The target is a transposase Tn5 dimerisation domain-containing protein from Lujinxingia vulgaris.

Target sequence: MVAWNLLVIRYLGRNHEDVEASGWITPAQLAILRMKRPKIMKRKATAGRIMAAVASLGGHIKNNGPAGWQVLGRGWAHLLELEQGFLIAKQMMEEM

Starting nanobody, numbered sequentially rather than by an antibody scheme: EVQLVESGGGLVQAGGSLRLSCVASGITARLLFAAWYRQPPGNERDWVATIDGSKAQYADSVKGRFTVSRDNAKNTLYLQMNSLEPEDTATYYCWDGFRNIWGQGTLVTVSS

Here is the predicted structure of the unmutated complex.
């Protein structure tokens, strides 16, 4: 099942790519995208950058044309897995 | 409350070196997932280097010239910048990835 947030991110990324869109992802997800795909994300979290970073996590290669639903879905699932690890690590750091 | 303070910036001739420091203040501050960014005059803040645990990644434009490192005992992130070029002129910022906080920046000017 495709997440509502991913549908919105894909729409905005394709049609309004320069719109600031960090409100459609969690703070942890934003930090992860910046850490894992900093060349794509830079500082400003535009919809185009978020979509491209998620697609890249799913294995998207720019030369293969626009990212499809399969690659975005894989990237989103990977992001959710990374988020769980990120939150555990953050909690452990704060407890030390 | 955690704050980041960058230092070590200044004026340097092309080919020179600088070492930037980012000190995390606060009793529980740690810089496990952290990065350096830079903002050239008139441009967007862009990524330079990331340290994620023990692994470092670099932007192509600085790879081989810059080295990021961390001293956990001092809660300090370093950026060693060698073979500086005028295009490296920018305000350099430290970013804490867990807390999503930024320092105030330190200016690096590289003259030809």
């Amino acid at each position: 099942m495709v997440a509502w947030n991913l549908l919105v991110i894909r729409y905005l990324g394709r049609n309004h790519e320069d719109v600031e869109a960090s409100g459609w992802i969690t703070p942890a997800q934003l930090a992860i995208l910046r850490m894992k795909r900093p060349k794509i994300m830079k500082r400003k979290a535009t919809a185009g950058r978020i979509m491209a970073a998620v697609a890249s996590l799913g294995g998207h290669i720019k030369n293969n044309g626009p990212a499809g639903w399969q690659v975005l879905g894989r990237g989103w699932a990977h992001l959710l897995e990374l988020e769980q690890g990120f939150l555990i690590a953050k909690q452990m750091m704060e407890e030390m | 409350e955690v704050q980041l303070v960058e230092s070590g910036g200044g004026l340097v001739q092309a080919g020179g070196s600088l070492r930037l420091s980012c000190v995390a203040s606060g009793i529980t501050a740690r810089l496990l997932f952290a990065a350096w960014y830079r903002q050239p005059p008139g441009n967007e803040r862009d990524w330079v280097a990331t340290i994620d645990g023990s692994k470092a990644q670099y932007a192509d434009s600085v790879k081989g010239r810059f080295t990021v490192s961390r001293d956990n005992a001092k809660n300090t992130l370093y950026l060693q910048m060698n073979s500086l070029e005028p295009e490296d002129t920018a305000t350099y910022y430290c970013w804490d990835g867990f807390r999503n906080i930024w320092g105030q920046g330190t200016l690096v000017t590289v003259s030809s």

All structures and binding outcomes here are computed predictions, not measurements.

The first design is L32F/F98V. The binder's Leu32, in CDR1, has no steady contact, while Phe98, in CDR3, packs against the target's helical residues Phe86, Ala89, Lys90 and Met93. The pair is expected to weaken binding greatly. No reliable pose emerges, perhaps because valine cannot cover that broad, largely nonpolar patch, though Phe32 may contribute.

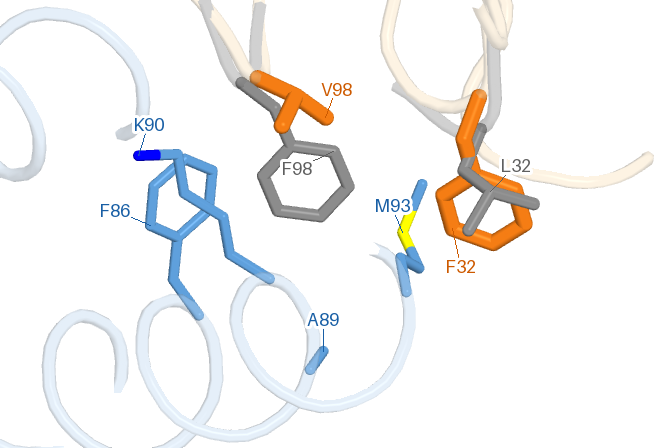
F98V and L32F near target Phe86, Ala89, Lys90 and Met93, with old side chains gray, new ones orange and target residues blue. Dashes in these pictures mark polar contacts in a single prediction; the text goes by what most predictions agree on, which may be fewer bonds.

L32I/F33I changes the same Leu32 and its neighbor Phe33, which rests on the target's Met35. In the model, this seems to hurt binding. The pose becomes uncertain; two adjacent beta-branched residues may distort CDR1.

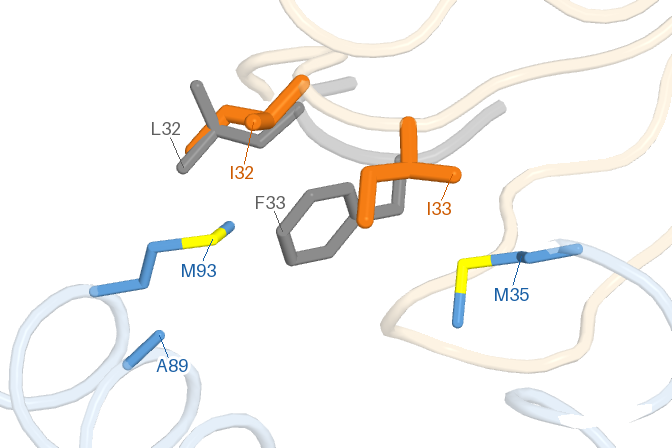
F33I and L32I with target Met35, Ala89 and Met93.

G97W/R99I replaces two CDR3 residues: Gly97, which grazes the target's Ala31 and Phe86, and Arg99, which grazes its Met93. The variant is expected to fall far short of the running best in binding. It has no dependable pose. Tryptophan may be too large here, or losing arginine may matter.

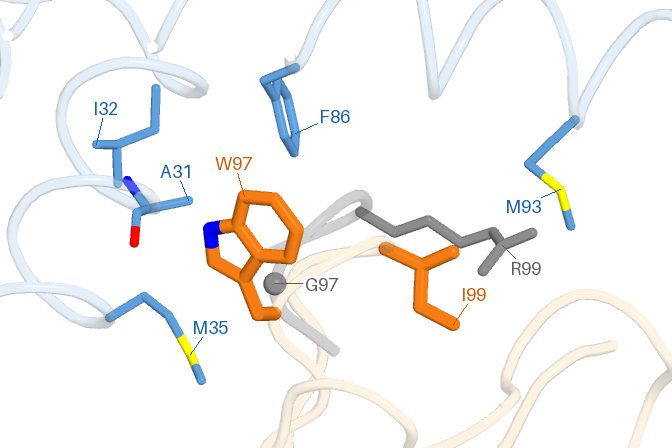
G97W and R99I with target Ala31, Ile32, Met35, Phe86 and Met93.

In D52T/W95D, the outgoing Asp52 of CDR2 lies against the target's Met35, and Trp95 of CDR3 covers its Ala31, Arg34 and Met35. The replacements are expected to weaken binding sharply. The model cannot place the binder with confidence, plausibly because a small, charged aspartate is a poor substitute for a broad ring on nonpolar atoms.

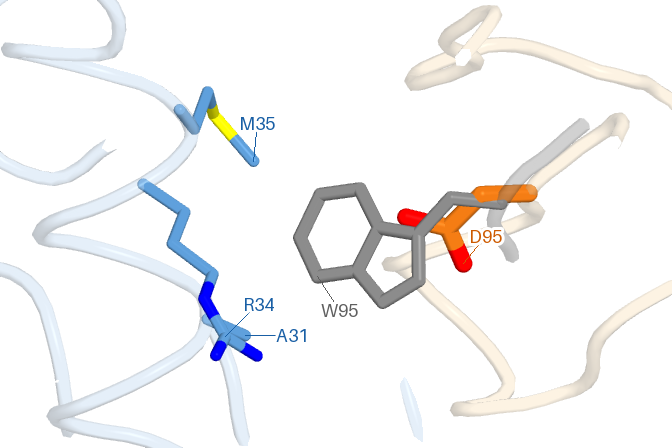
W95D with target Ala31, Arg34 and Met35.

F33Y/I51M alters two neighbors of the target's Met35: Phe33 packs on it, and Ile51 of CDR2 only brushes it. This seems not to matter for predicted binding. Tyr33 and Met51 make the same contacts as before, as suits conservative replacements, and neither is carried forward.

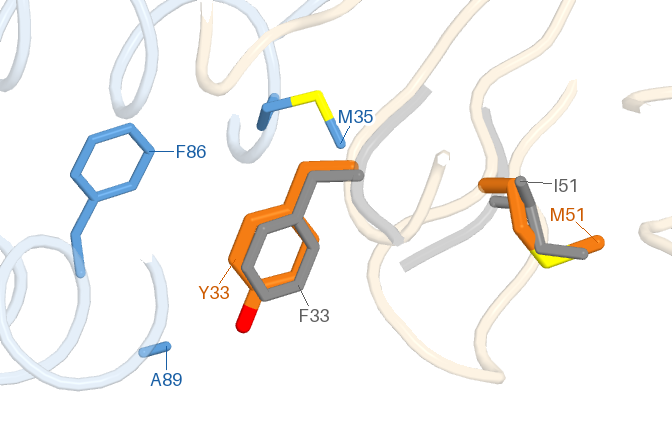
F33Y and I51M with target Met35, Phe86 and Ala89.

G97R/F98W replaces the lightly touching Gly97 and the Phe98 that covers the target's Phe86, Ala89, Lys90 and Met93. The design is expected to bind far less well than the running best. No trustworthy pose remains. Arginine adds positive charge against a face rich in lysine and arginine, and tryptophan may overfill the Phe98 site.

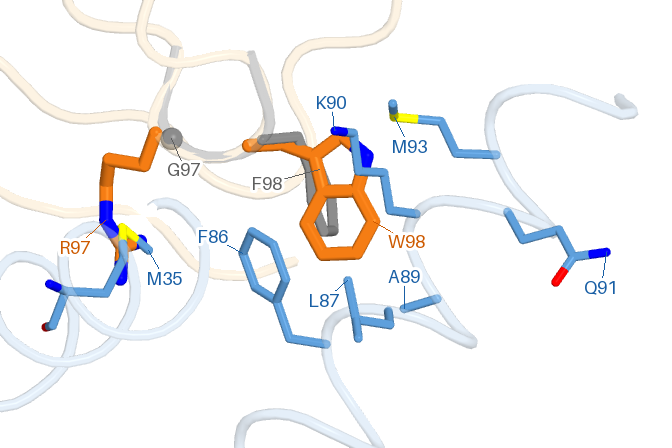
F98W and G97R, laid onto the earlier pose, with target Met35, Phe86, Ala89, Lys90 and Met93.

D52F/Q57A changes CDR2, where Asp52 packs on the target's Met35 and Gln57 just reaches it. It is expected to weaken binding severely. The binder's position is unresolved; removing an acid near the target's Lys36 could be responsible, although the replacements are not tested separately.

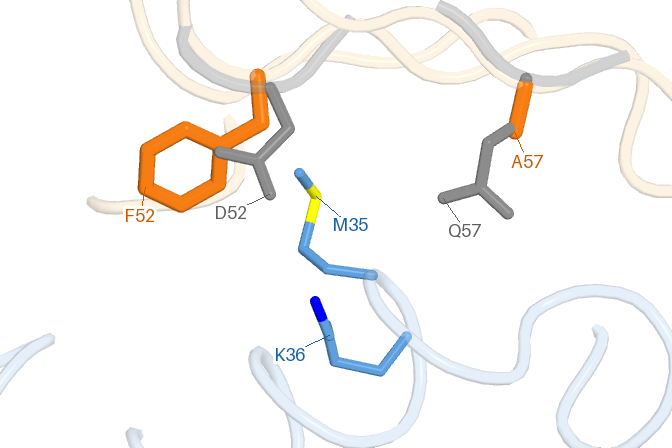
D52F and Q57A, laid onto the earlier pose, with target Met35 and Lys36.

D52Y/Y58F again takes Asp52 off the target's Met35, and also changes Tyr58, which skims its Lys39. The computed binding seems to suffer badly. Again there is no firm pose, which hints that a ring is a poor substitute for the acid at 52.

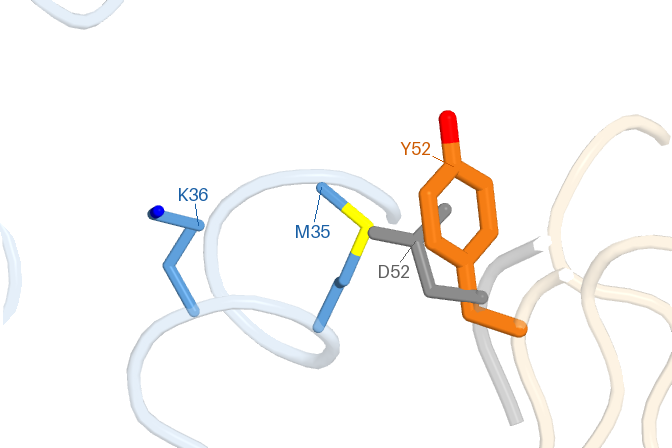
D52Y with target Met35 and Lys36.

F33L/Y58R replaces Phe33, on the target's Met35, and Tyr58, at the edge of its Lys39. The variant is expected to trail the running best in binding by a wide margin. It lacks a credible pose, and repulsion between Arg58 and that lysine is one possible cause.

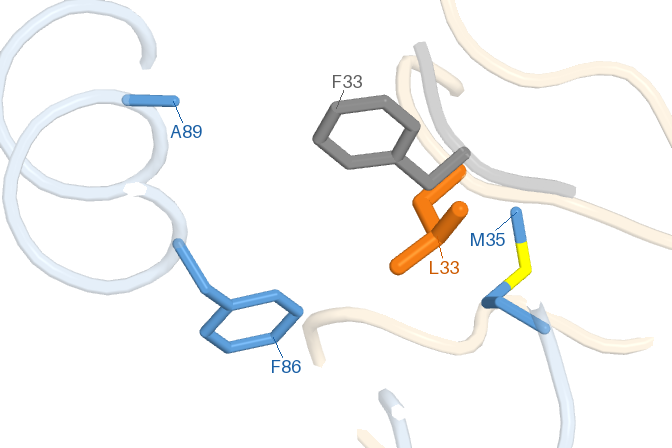
F33L, laid onto the earlier pose, with target Met35, Phe86 and Ala89.

R30G/G97R involves two faint contacts: Arg30 of CDR1 with the target's Met93 and Met96, and Gly97 with its Ala31 and Phe86. The pair is expected to reduce binding greatly. The pose is again unreliable. Both designs with Arg97 fare this way, suggesting that its charge is unwelcome, though it never appears alone.

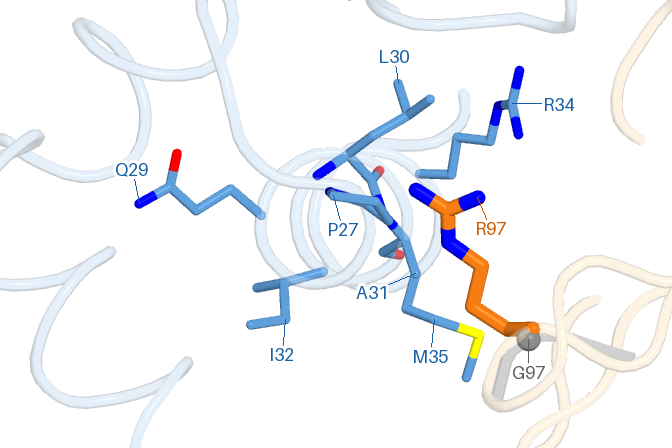
G97R, laid onto the earlier pose, with target Ala31, Ile32, Arg34 and Met35.

G97Y changes only the glycine that grazes the target's Ala31 and Phe86. In the model it seems to help binding, and it becomes the running best. Tyr97 packs against the target's Ala31, Ile32, Met35 and Phe86, apparently filling a hydrophobic gap between helices. The binder's Phe33 and Asp52 stop packing on Met35, while its framework Arg45 gains a backbone hydrogen bond with the target's Arg43.

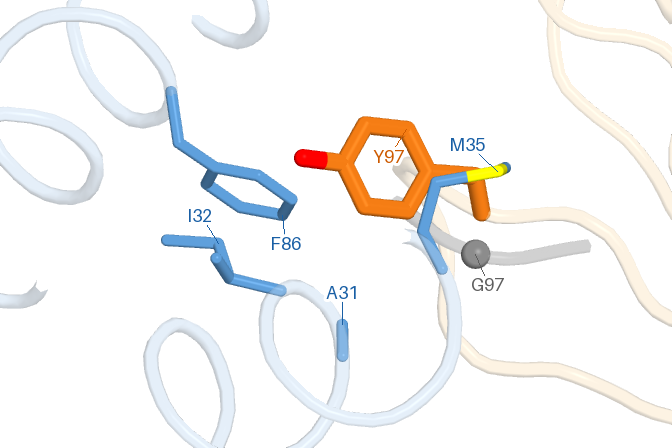
G97Y with target Ala31, Ile32, Met35 and Phe86.

D52E/N100D is made on that background, where Asp52 has no steady contact and Asn100 of CDR3 hydrogen-bonds to the target's Arg34. The design is expected to surpass the running best in binding, and both replacements are kept. The longer Glu52 packs on the target's Met35 and forms a salt bridge with its Lys36, while Asp100 forms one with Arg34. Both acids suit this basic surface, but their shares of the gain are unknown.

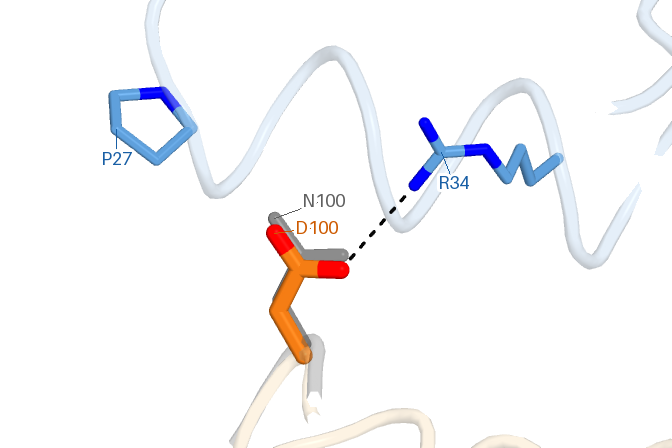
N100D with target Pro27 and Arg34.

W95F/Y97I replaces Trp95, now on the target's Ala31 and Arg34, and Tyr97, on its Ala31, Ile32, Met35 and Phe86. This is expected to weaken binding drastically. No convincing pose is found. Both new residues are hydrophobic but smaller, so size and shape probably matter as well as nonpolar character.

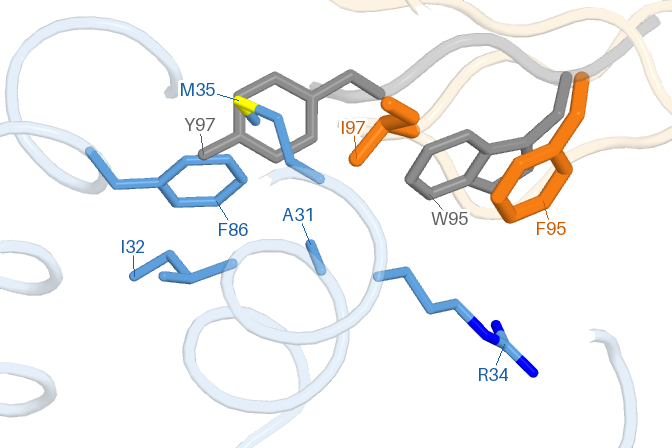
Y97I and W95F with target Ala31, Ile32, Arg34, Met35 and Phe86.

Y97G/F98I removes Tyr97 from that same site, along with Phe98, which covers its usual patch and now makes a backbone hydrogen bond to the target's Lys90. Predicted binding seems to suffer. Gly97 only brushes the target, and Ile98 keeps Phe86, Lys90 and Met93 but loses Ala89 and the hydrogen bond. The binder's Phe33 and Trp95 return to Met35, evidently without making up for the losses, which include Thr50's packing and Arg45's backbone bond.

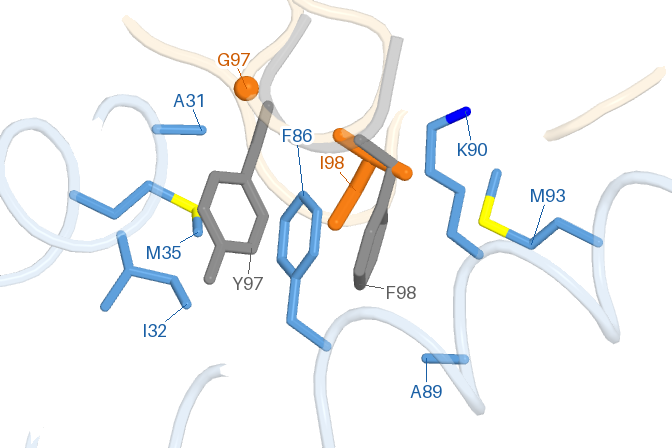
F98I and Y97G with target Ala31, Ile32, Met35, Phe86, Ala89, Lys90 and Met93.

F33G/Q57N replaces Phe33, which by now scarcely touches the target's Met35, and Gln57, which has no steady contact. The variant is expected to outdo the running best in binding, and takes its place. Gly33 is just as marginal and Asn57 has no steady contact, so neither explains the gain directly. The binder's Leu32 now packs on the target's Met93, and Trp95 on Met35; with Tyr97 present, removing the Phe33 ring may let the loops settle closer.

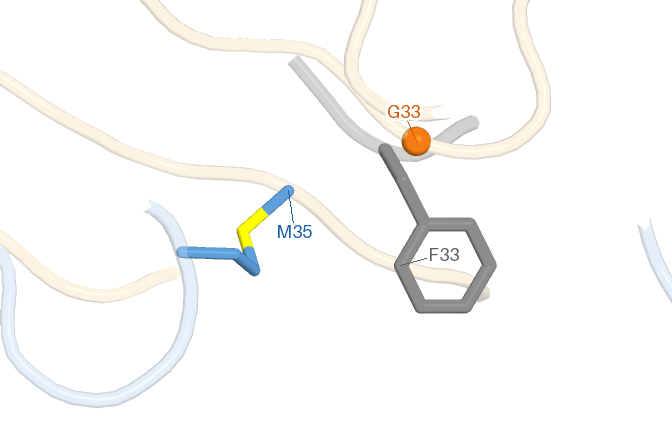
F33G with target Met35.

Y97G, on its own, takes the tyrosine away from the target's Ala31, Ile32, Met35 and Phe86. It is expected to weaken binding greatly. Glycine makes only glancing contacts, and two hydrogen bonds disappear: binder Glu44 to the backbone of target Lys44, and binder Phe98 to target Lys90. The single replacement isolates the value of Tyr97, which may matter even more with the Phe33 ring gone.

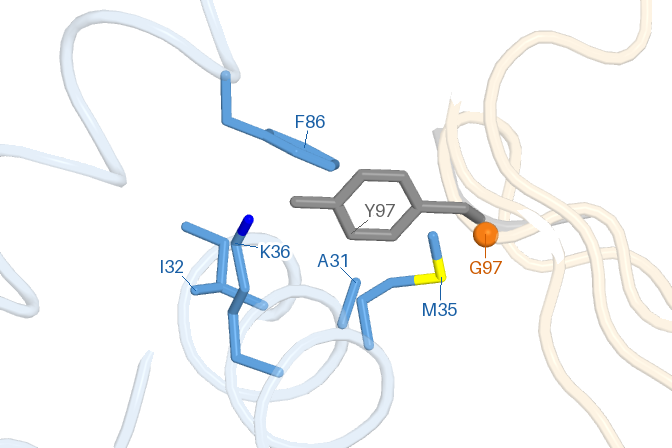
Y97G with target Ala31, Ile32, Met35, Lys36 and Phe86.

I27L/Y97P changes Ile27 of CDR1, which has no steady contact, and Tyr97, with its hydrophobic site. In the model, this seems to hurt binding. Leu27 stays off the interface, and Pro97 packs only on the target's Met35. The binder also loses Thr50's packing on Met35, Phe98's on Ala89 and Asp100's salt bridge, while its Lys63 comes near the like-charged target Lys39. Proline probably underfills the site and may reshape CDR3.

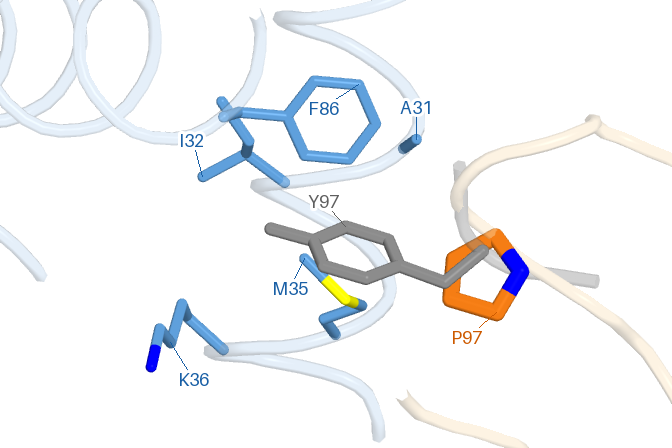
Y97P with target Ala31, Ile32, Met35, Lys36 and Phe86.

The best design overall carries F33G/D52E/Q57N/G97Y/N100D. It has a confidently modelled interface and is predicted to bind far better than the start.

Final sequence: EVQLVESGGGLVQAGGSLRLSCVASGITARLLGAAWYRQPPGNERDWVATIEGSKANYADSVKGRFTVSRDNAKNTLYLQMNSLEPEDTATYYCWDYFRDIWGQGTLVTVSS

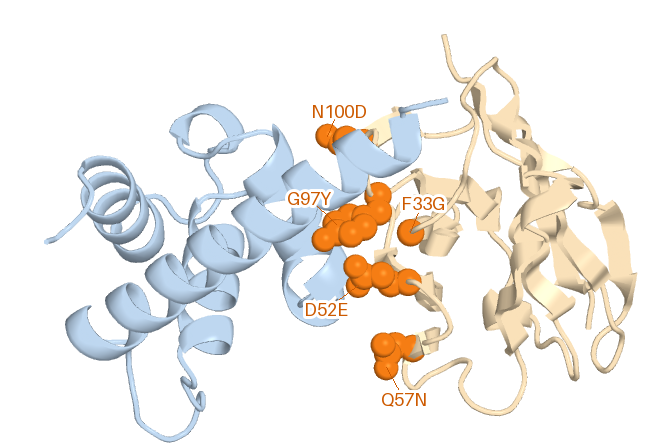
The whole final complex, with the target pale blue, the binder pale orange and side chains that differ from the start as orange spheres.

The predictions favor an aromatic CDR3 core: Trp95 on the target's Ala31, Arg34 and Met35, Tyr97 between its Ile32, Met35 and Phe86, and Phe98 across its Phe86, Ala89, Lys90 and Met93. Tyr97 has the firmest support, since it is both added and removed alone. With it in place, position 33 can be as small as glycine.

Around that core, the predictions favor acids facing the target's basic residues: Glu52 with Lys36, and Asp100 with Arg34. The framework follows the same pattern, pairing the binder's Glu44, Asp46 and Asp60 with the target's Arg49, Lys42 and Lys39, and adds packing from Tyr37, Arg45, Trp47 and Trp102, although none of these is varied.

The predictions argue against smaller side chains at 95, 97 and 98, tryptophan at 97 or 98, arginine at 58 or 97, and rings or threonine at 52. Most of those warnings come from paired replacements, so they are less certain than the preference for tyrosine at 97.